# Designing a minibinder against a Borrelia cytosolic protein

The target is a cytosolic protein from Borrelia, possibly a single domain of it: MMVGIGLAVTDSIKRYSKPMLLFKRDLIKNRTNASYEKKIDRKNSTKFEGVFLLKSEENIELFNSNVYIREIRAKVYTLSTLDFNREDQVLIGDNWMEIISLVKYFDVYFYGKVGYTILMLRKL

The starting minibinder is: SEKEKLIEIFLKSVKENDIKEIFIEFAAKNGEPLLPPPENSNDKEELKKYFSQYTPEQLEQYLKIAEKIVSQ

Predicted starting complex, target first:
Amino acid sequence: MMVGIGLAVTDSIKRYSKPMLLFKRDLIKNRTNASYEKKIDRKNSTKFEGVFLLKSEENIELFNSNVYIREIRAKVYTLSTLDFNREDQVLIGDNWMEIISLVKYFDVYFYGKVGYTILMLRKL
Amino acid sequence: SEKEKLIEIFLKSVKENDIKEIFIEFAAKNGEPLLPPPENSNDKEELKKYFSQYTPEQLEQYLKIAEKIVSQ
């Protein structure tokens, strides 16, 4: 069996990985307004590992109001195959983060079929 | 020299966390690096020593990856 480029990226991610917790968003009915609230159950987590990459602060305009805030962004590179979705939360050390988008790379290398995921995060 | 200049530009524009992403992205595009990435990515002298082992053409590959990541 030939093993090559897929192992290099896998080894690189493993080299810098640290433990993280995934908290899934659930749809919970709001009894007061007949709608569903998206809510995180912080009692239930799933462990995974990934590379935490803190990014520059960004200025984000609030509600089209000319009021700007700084938003801390991050990336996570992970080999984990968990069902990551937008608005799920990730705990990394003491940092609560929200998944704002993700990209999955599938079959990036020949016969190894190594996949990895990049999570785009914002700090809560 | 051109090589030393490229290394200086690279290190000036990259923080520790960006170095980790650069090594991962380099591996994804190019496969195994010539040498294992250094464990102490905060040590500029160690990073200079590490990158001095590459040709200018290889350093330009790292610089292009770094510029793409930093501009995100």
């Amino acid at each position: 069996m030939m093993v090559g480029i897929g192992l290099a990226v896998t080894d690189s991610i493993k080299r810098y990985s640290k433990p993280m917790l995934l908290f899934k968003r659930d749809l919970i009915k709001n009894r007061t307004n007949a709608s569903y609230e998206k809510k995180i159950d912080r009692k239930n987590s799933t462990k995974f590992e990934g590379v935490f990459l803190l990014k520059s602060e960004e200025n984000i305009e609030l509600f089209n109001s000319n009021v700007y805030i700084r938003e801390i962004r991050a990336k996570v590179y992970t080999l984990s195959t968990l069902d990551f979705n937008r608005e799920d939360q990730v705990l990394i050390g003491d940092n609560w983060m929200e998944i704002i988008s993700l990209v999955k790379y599938f079959d990036v290398y020949f016969y190894g079929k190594v996949g990895y995921t990049i999570l785009m995060l914002r700090k809560l | 020299s051109e090589k030393e200049k490229l290394i200086e530009i690279f290190l000036k524009s990259v923080k520790e966390n960006d170095i980790k992403e650069i090594f991962i992205e380099f591996a994804a595009k190019n496969g195994e690096p010539l040498l294992p990435p250094p464990e102490n990515s905060n040590d500029k002298e160690e990073l200079k020593k590490y990158f001095s082992q590459y040709t200018p053409e290889q350093l330009e590959q790292y610089l292009k990856i770094a510029e793409k990541i930093v501009s995100q």

None of these binders has been made or tested, so every structure and outcome here is a prediction.

## 1. What happens with E21D and I24L?

Predicted affinity falls sharply from the starting design, and the model cannot place the candidate reliably. Both changes are in the binder's helix 2. Glu21 originally forms salt bridges with the target's Lys55 and Lys75, hydrogen-bonds to Tyr77 and rests against Leu53. Ile24 nestles among the target's Ser12, Ile13, Val51 and Tyr77. Aspartate may be too short and leucine wrongly branched, but their effects cannot be separated.

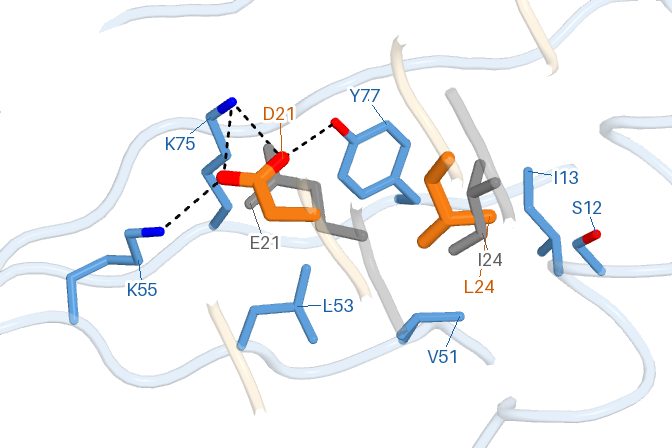
E21D and I24L near the target's Ile13, Lys55, Lys75 and Tyr77, with old side chains gray, new ones orange and target residues blue. Only one of the repeated predictions is pictured each time, with dashes for its possible hydrogen bonds; only those that persist from model to model count as bonds in the text.

## 2. What does A28S do?

This candidate is inferior to the starting design by the score, and its position on the target is uncertain. Ala28, in helix 2, only grazes the target's Ile5, Val9 and Tyr116. A hydroxyl group probably suits these largely nonpolar surroundings poorly.

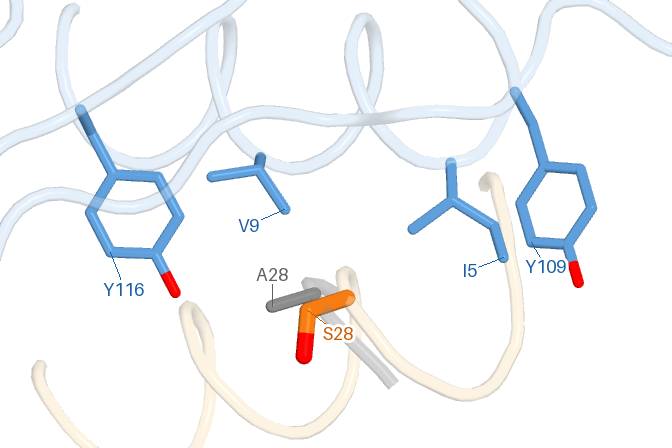
A28S with the target's Ile5, Val9, Tyr109 and Tyr116.

## 3. How do I24Y and A28F fare together?

The candidate is far less likely to bind, by the model, which finds no trustworthy arrangement for it. Large rings replace the closely surrounded Ile24 and the small Ala28 on the same face of helix 2. Crowding is plausible, though either ring could be responsible. The starting design remains the current lead.

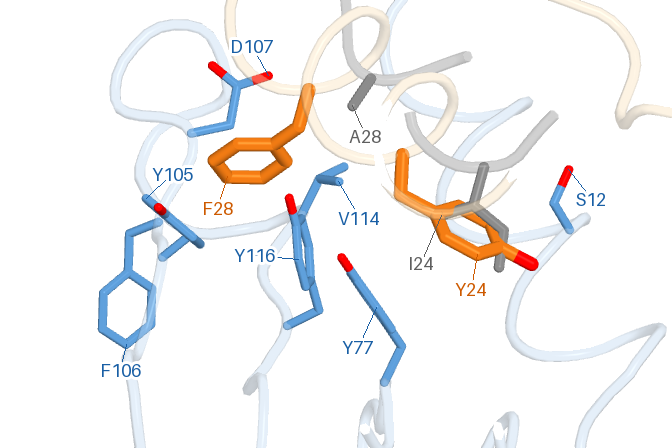
I24Y and A28F with target residues including Ser12, Tyr77 and Tyr116.

## 4. What comes of A28I with S41P?

The result is a large predicted gain, and this candidate becomes the current lead. Ile28 settles against the target's Val9 and Tyr116, which alanine hardly reached. In the binder's loop, Pro41 lies against the target's Tyr16, whereas serine had no lasting contact.

The binder's Pro37 also gains a backbone hydrogen bond to the target's Arg15, while its Gln72 loses a bond to Lys75. Fuller nonpolar contact probably helps, but this comparison cannot divide the credit.

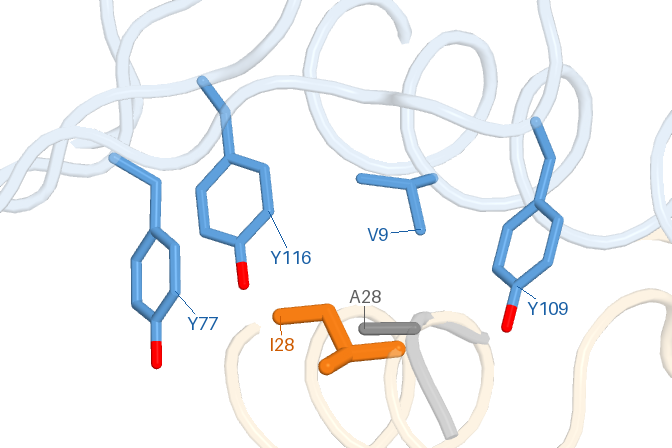
A28I with the target's Val9, Tyr77, Tyr109 and Tyr116.

## 5. What is the effect of N17D?

Predicted affinity rises, so Asp17 joins Ile28 and Pro41 in the current lead. Like asparagine, this helix 2 residue sits against the target's Leu53, but it adds a hydrogen bond to the backbone of Leu54. A carboxylate is a good acceptor for a backbone NH, which may explain the gain.

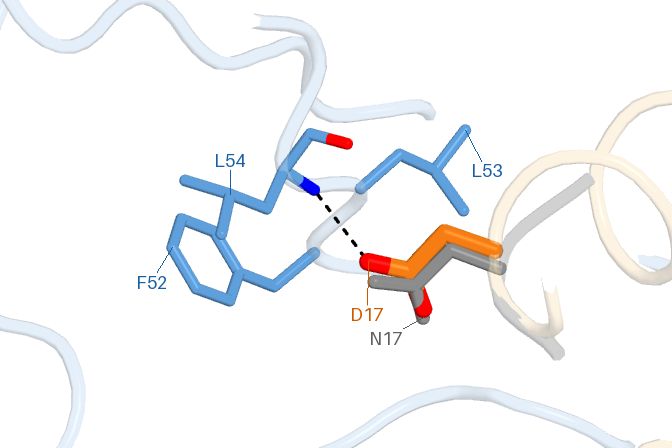
N17D with the target's Phe52, Leu53 and Leu54.

## 6. What happens with I28A?

Restoring alanine gives what is expected to be a weaker binder than the current lead. Close contact with the target's Val9 and Tyr116 fades to a light touch, and new links from the binder's Asp18 to Lys55 and Gln72 to Lys75 do not compensate. Since Pro41 stays in place, this isolates a contribution from Ile28.

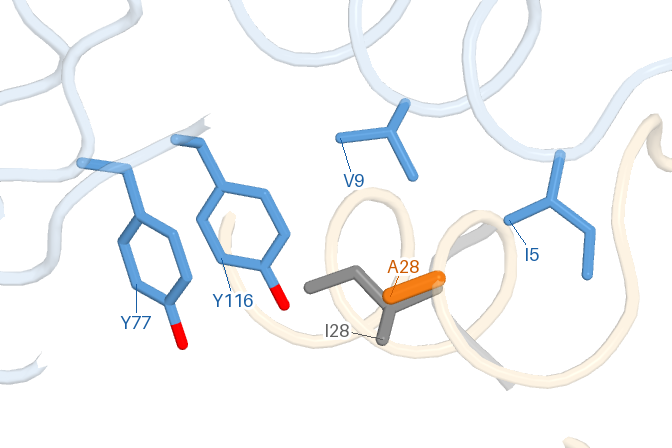
I28A with the target's Ile5, Val9, Tyr77 and Tyr116.

## 7. How does D17I combine with I28T?

The pair is far inferior by the score. Ile17 has no side-chain acceptor and gives up the contacts with the target's Leu53 and Leu54. The smaller, more polar Thr28 keeps Val9 but loses Tyr116.

Elsewhere, the binder's Asp18 meets Leu53 and its Phe23 meets Tyr16, but Pro37 loses its bond to Arg15. The binder's Glu32 also approaches the target's like-charged Asp11. The loss cannot be assigned to either change alone.

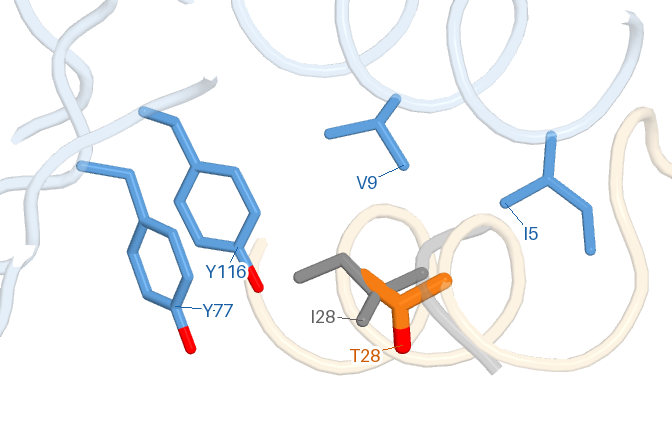
I28T with the target's Ile5, Val9, Tyr77 and Tyr116.

## 8. What does I28F do?

Predicted affinity falls steeply. Phenylalanine still lies against the target's Val9 and Tyr116, so those contacts do not explain the drop. The binder's Asp18 and Gln72 gain links to Lys55 and Lys75, while Pro37 loses its bond to Arg15. The bulky ring may shift how the binder sits, suggesting that shape matters here as well as hydrophobicity.

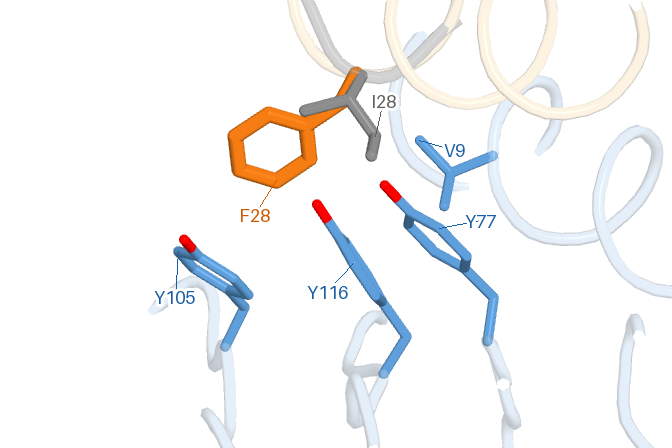
I28F with the target's Val9, Tyr77, Tyr105 and Tyr116.

## 9. What comes of D17N with G31D?

The candidate is expected to be a much weaker binder. Asn17 loses the bond to the target's Leu54 and only skims that strand. In the loop, Gly31 brushed the target's Ile5 and Ala8, while Asp31 makes no stable contact. The binder's Phe23 and Pro37 now meet Tyr16.

The drop seems larger than the earlier gain from N17D, so replacing the flexible glycine may add a cost, though that change is not tried alone.

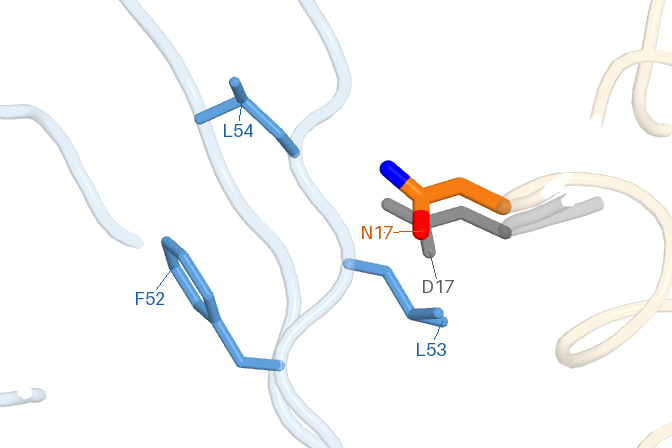
D17N with the target's Phe52, Leu53 and Leu54.

## 10. How does P38S fare?

It brings a large predicted loss. The backbone of Pro38, in the loop, hydrogen-bonds to the target's Tyr16, but serine holds no consistent contact, and neighboring Pro37 loses its bond to Arg15.

Helix 2 is affected too: Ile24 trades the target's Ile13 for Tyr16, Ala27 leaves Val9, and Asp18 pairs with Lys55. Serine has the same backbone carbonyl as proline, so proline's rigidity is probably what positions the loop.

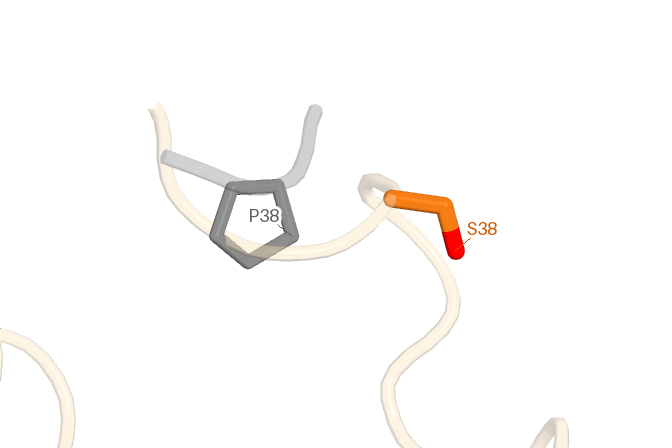
P38S, with the old binder laid onto the new pose and no target residue close enough to draw.

## 11. What is the effect of E25R?

Predicted affinity is essentially unchanged, and the current lead keeps Glu25. That helix 2 residue hydrogen-bonds to the target's Tyr77, which arginine merely brushes. The bond may be worth little, or a new salt bridge between the binder's Asp18 and the target's Lys55 may offset its loss.

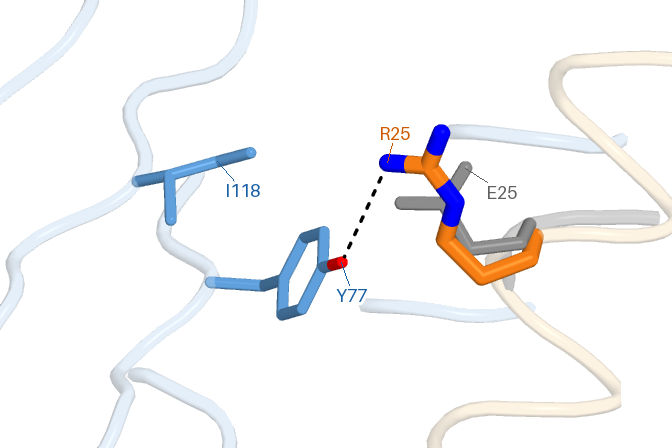
E25R with the target's Tyr77 and Ile118.

## 12. What happens with D17K?

The model makes this candidate less likely to bind. Lysine only grazes the target's Leu53 and Leu54, and the binder's Lys20 also loses Leu53. A positively charged amine cannot accept the backbone hydrogen bond, which supports the idea that this position benefits from a short, acidic acceptor.

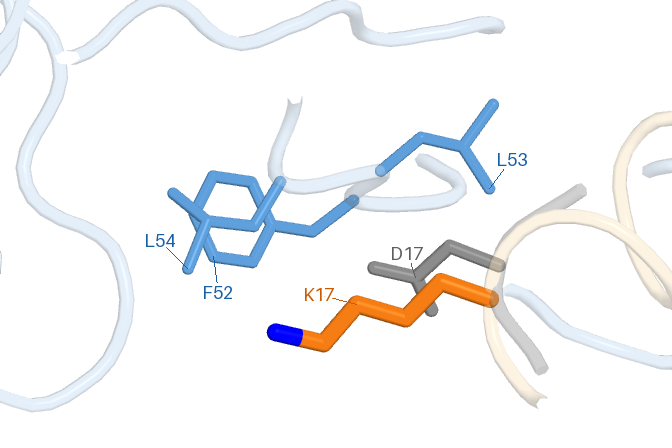
D17K with the target's Phe52, Leu53 and Leu54.

## 13. How does P38F combine with I69E?

By the score the pair is far inferior, and no dependable binding arrangement emerges. Pro38 supplied the backbone bond to the target's Tyr16, while Ile69, in helix 4, only just reached Lys55. Given the P38S result, losing proline is a reasonable suspect, but glutamate could also disturb the binder's fold.

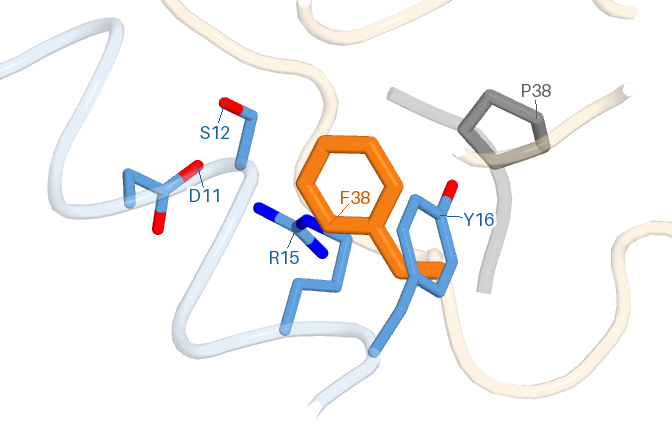
P38F near the target's Asp11, Ser12, Arg15 and Tyr16, with the variant laid onto the earlier design's pose.

## 14. What does F23V do?

Predicted affinity falls. Both side chains at this helix 2 position make only glancing contact with the target's Ser12 and Tyr16, and the binder's Pro37 even gains contacts with Asp11, Ser12 and Tyr16. The contacts therefore do not explain the loss. Phenylalanine may instead support the binder's own structure.

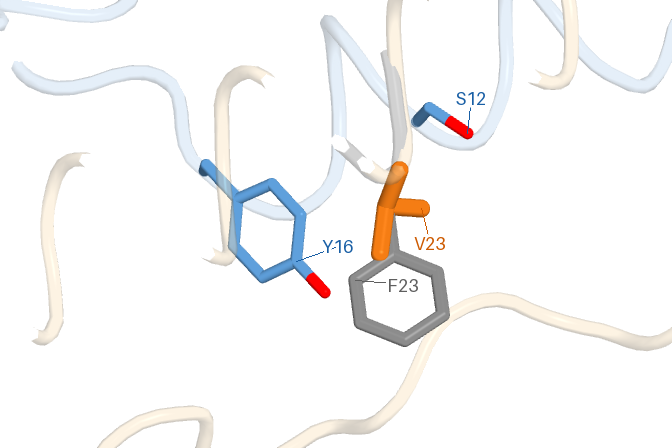
F23V with the target's Ser12 and Tyr16.

## 15. How does K20P fare?

A weaker binder is expected. Lys20 spans the target's Tyr16 and Leu53, whereas proline retains only Tyr16. The binder's Asp17 also loses both Leu53 and its bond to Leu54, although Asp18 gains Lys55 and Pro37 gains Tyr16. Proline has less reach and no backbone NH, so it may distort this part of helix 2.

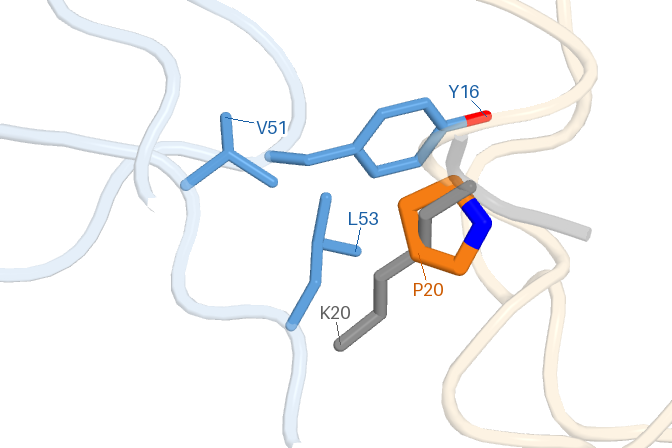
K20P with the target's Tyr16, Val51 and Leu53.

## 16. What comes of P37F with I69Q?

Together they produce a large predicted loss. Pro37 rests against the target's Arg15 and bonds to it through the backbone, but phenylalanine gives up both interactions and lies against Tyr16. Gln69, like isoleucine, hardly reaches the target's Lys55. The contacts point toward the loop change, without isolating it.

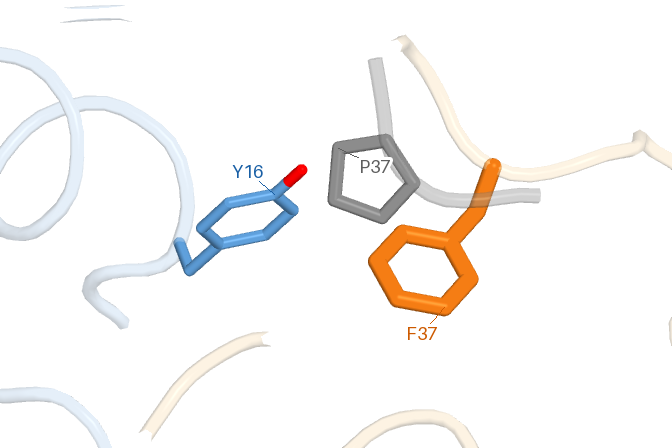
P37F with the target's Tyr16, with the old binder laid onto the new pose.

## 17. What is the effect of F23Y?

This candidate is much less likely to bind, by the model. Tyrosine presses against the target's Ser12, which phenylalanine only skimmed, but the binder's Pro37 loses its bond to Arg15. The added hydroxyl may displace the loop. With valine also unfavorable, the position seems to need phenylalanine's particular fit.

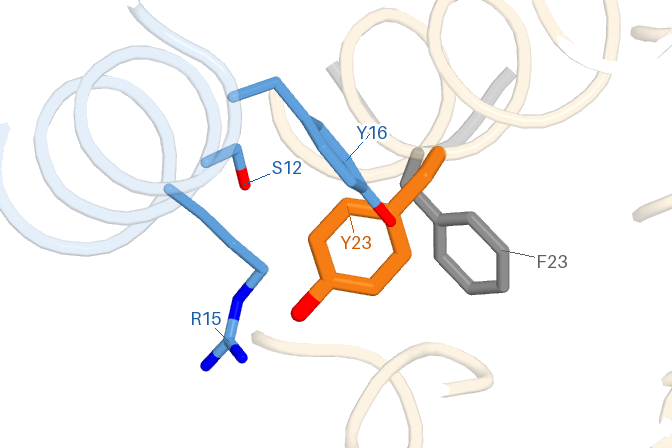
F23Y with the target's Ser12, Arg15 and Tyr16.

## Which design ranks highest?

Candidate 5, carrying N17D, A28I and S41P, is far superior to the starting design by the score, and its interface is predicted with confidence.

Its sequence is: SEKEKLIEIFLKSVKEDDIKEIFIEFAIKNGEPLLPPPENPNDKEELKKYFSQYTPEQLEQYLKIAEKIVSQ

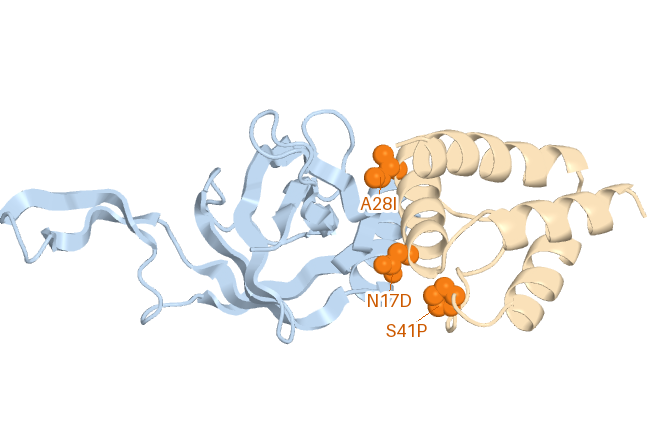
The final complex, with the target pale blue, the binder pale orange and side chains that differ from the start shown as orange spheres.

## What does this target want from a binder?

The predictions favor a helix that combines fitted nonpolar side chains with well-placed acidic ones. The best-supported choices are a short acceptor, Asp17, for the target's Leu54 backbone and a medium, branched hydrophobe, Ile28, for Val9 and Tyr116. Alanine appears too small at position 28 and phenylalanine too bulky.

Between them, the binder's Lys20 reaches the target's Tyr16 and Leu53, Glu21 engages Lys55, Lys75 and Tyr77, and Ile24 sits among Ser12, Ile13, Val51 and Tyr77. Glu21 and Ile24 look worth keeping, though neither is changed alone. The binder's Ala27 adds contact with Ala8 and Val9, while position 25 tolerates arginine.

The model also favors a proline-rich loop, with Pro37, Pro38 and Pro41 against the target's Arg15 and Tyr16, although Pro41's own contribution is not isolated. Every candidate that loses the Pro37 bond to Arg15 while keeping a defined pose shows a large predicted loss.

The predictions argue against loosening that loop, putting proline at position 20, putting lysine at 17, or replacing Phe23 with valine or tyrosine. They also caution against judging by one new contact: the salt bridge from the binder's Asp18 to the target's Lys55 reappears repeatedly without a predicted gain.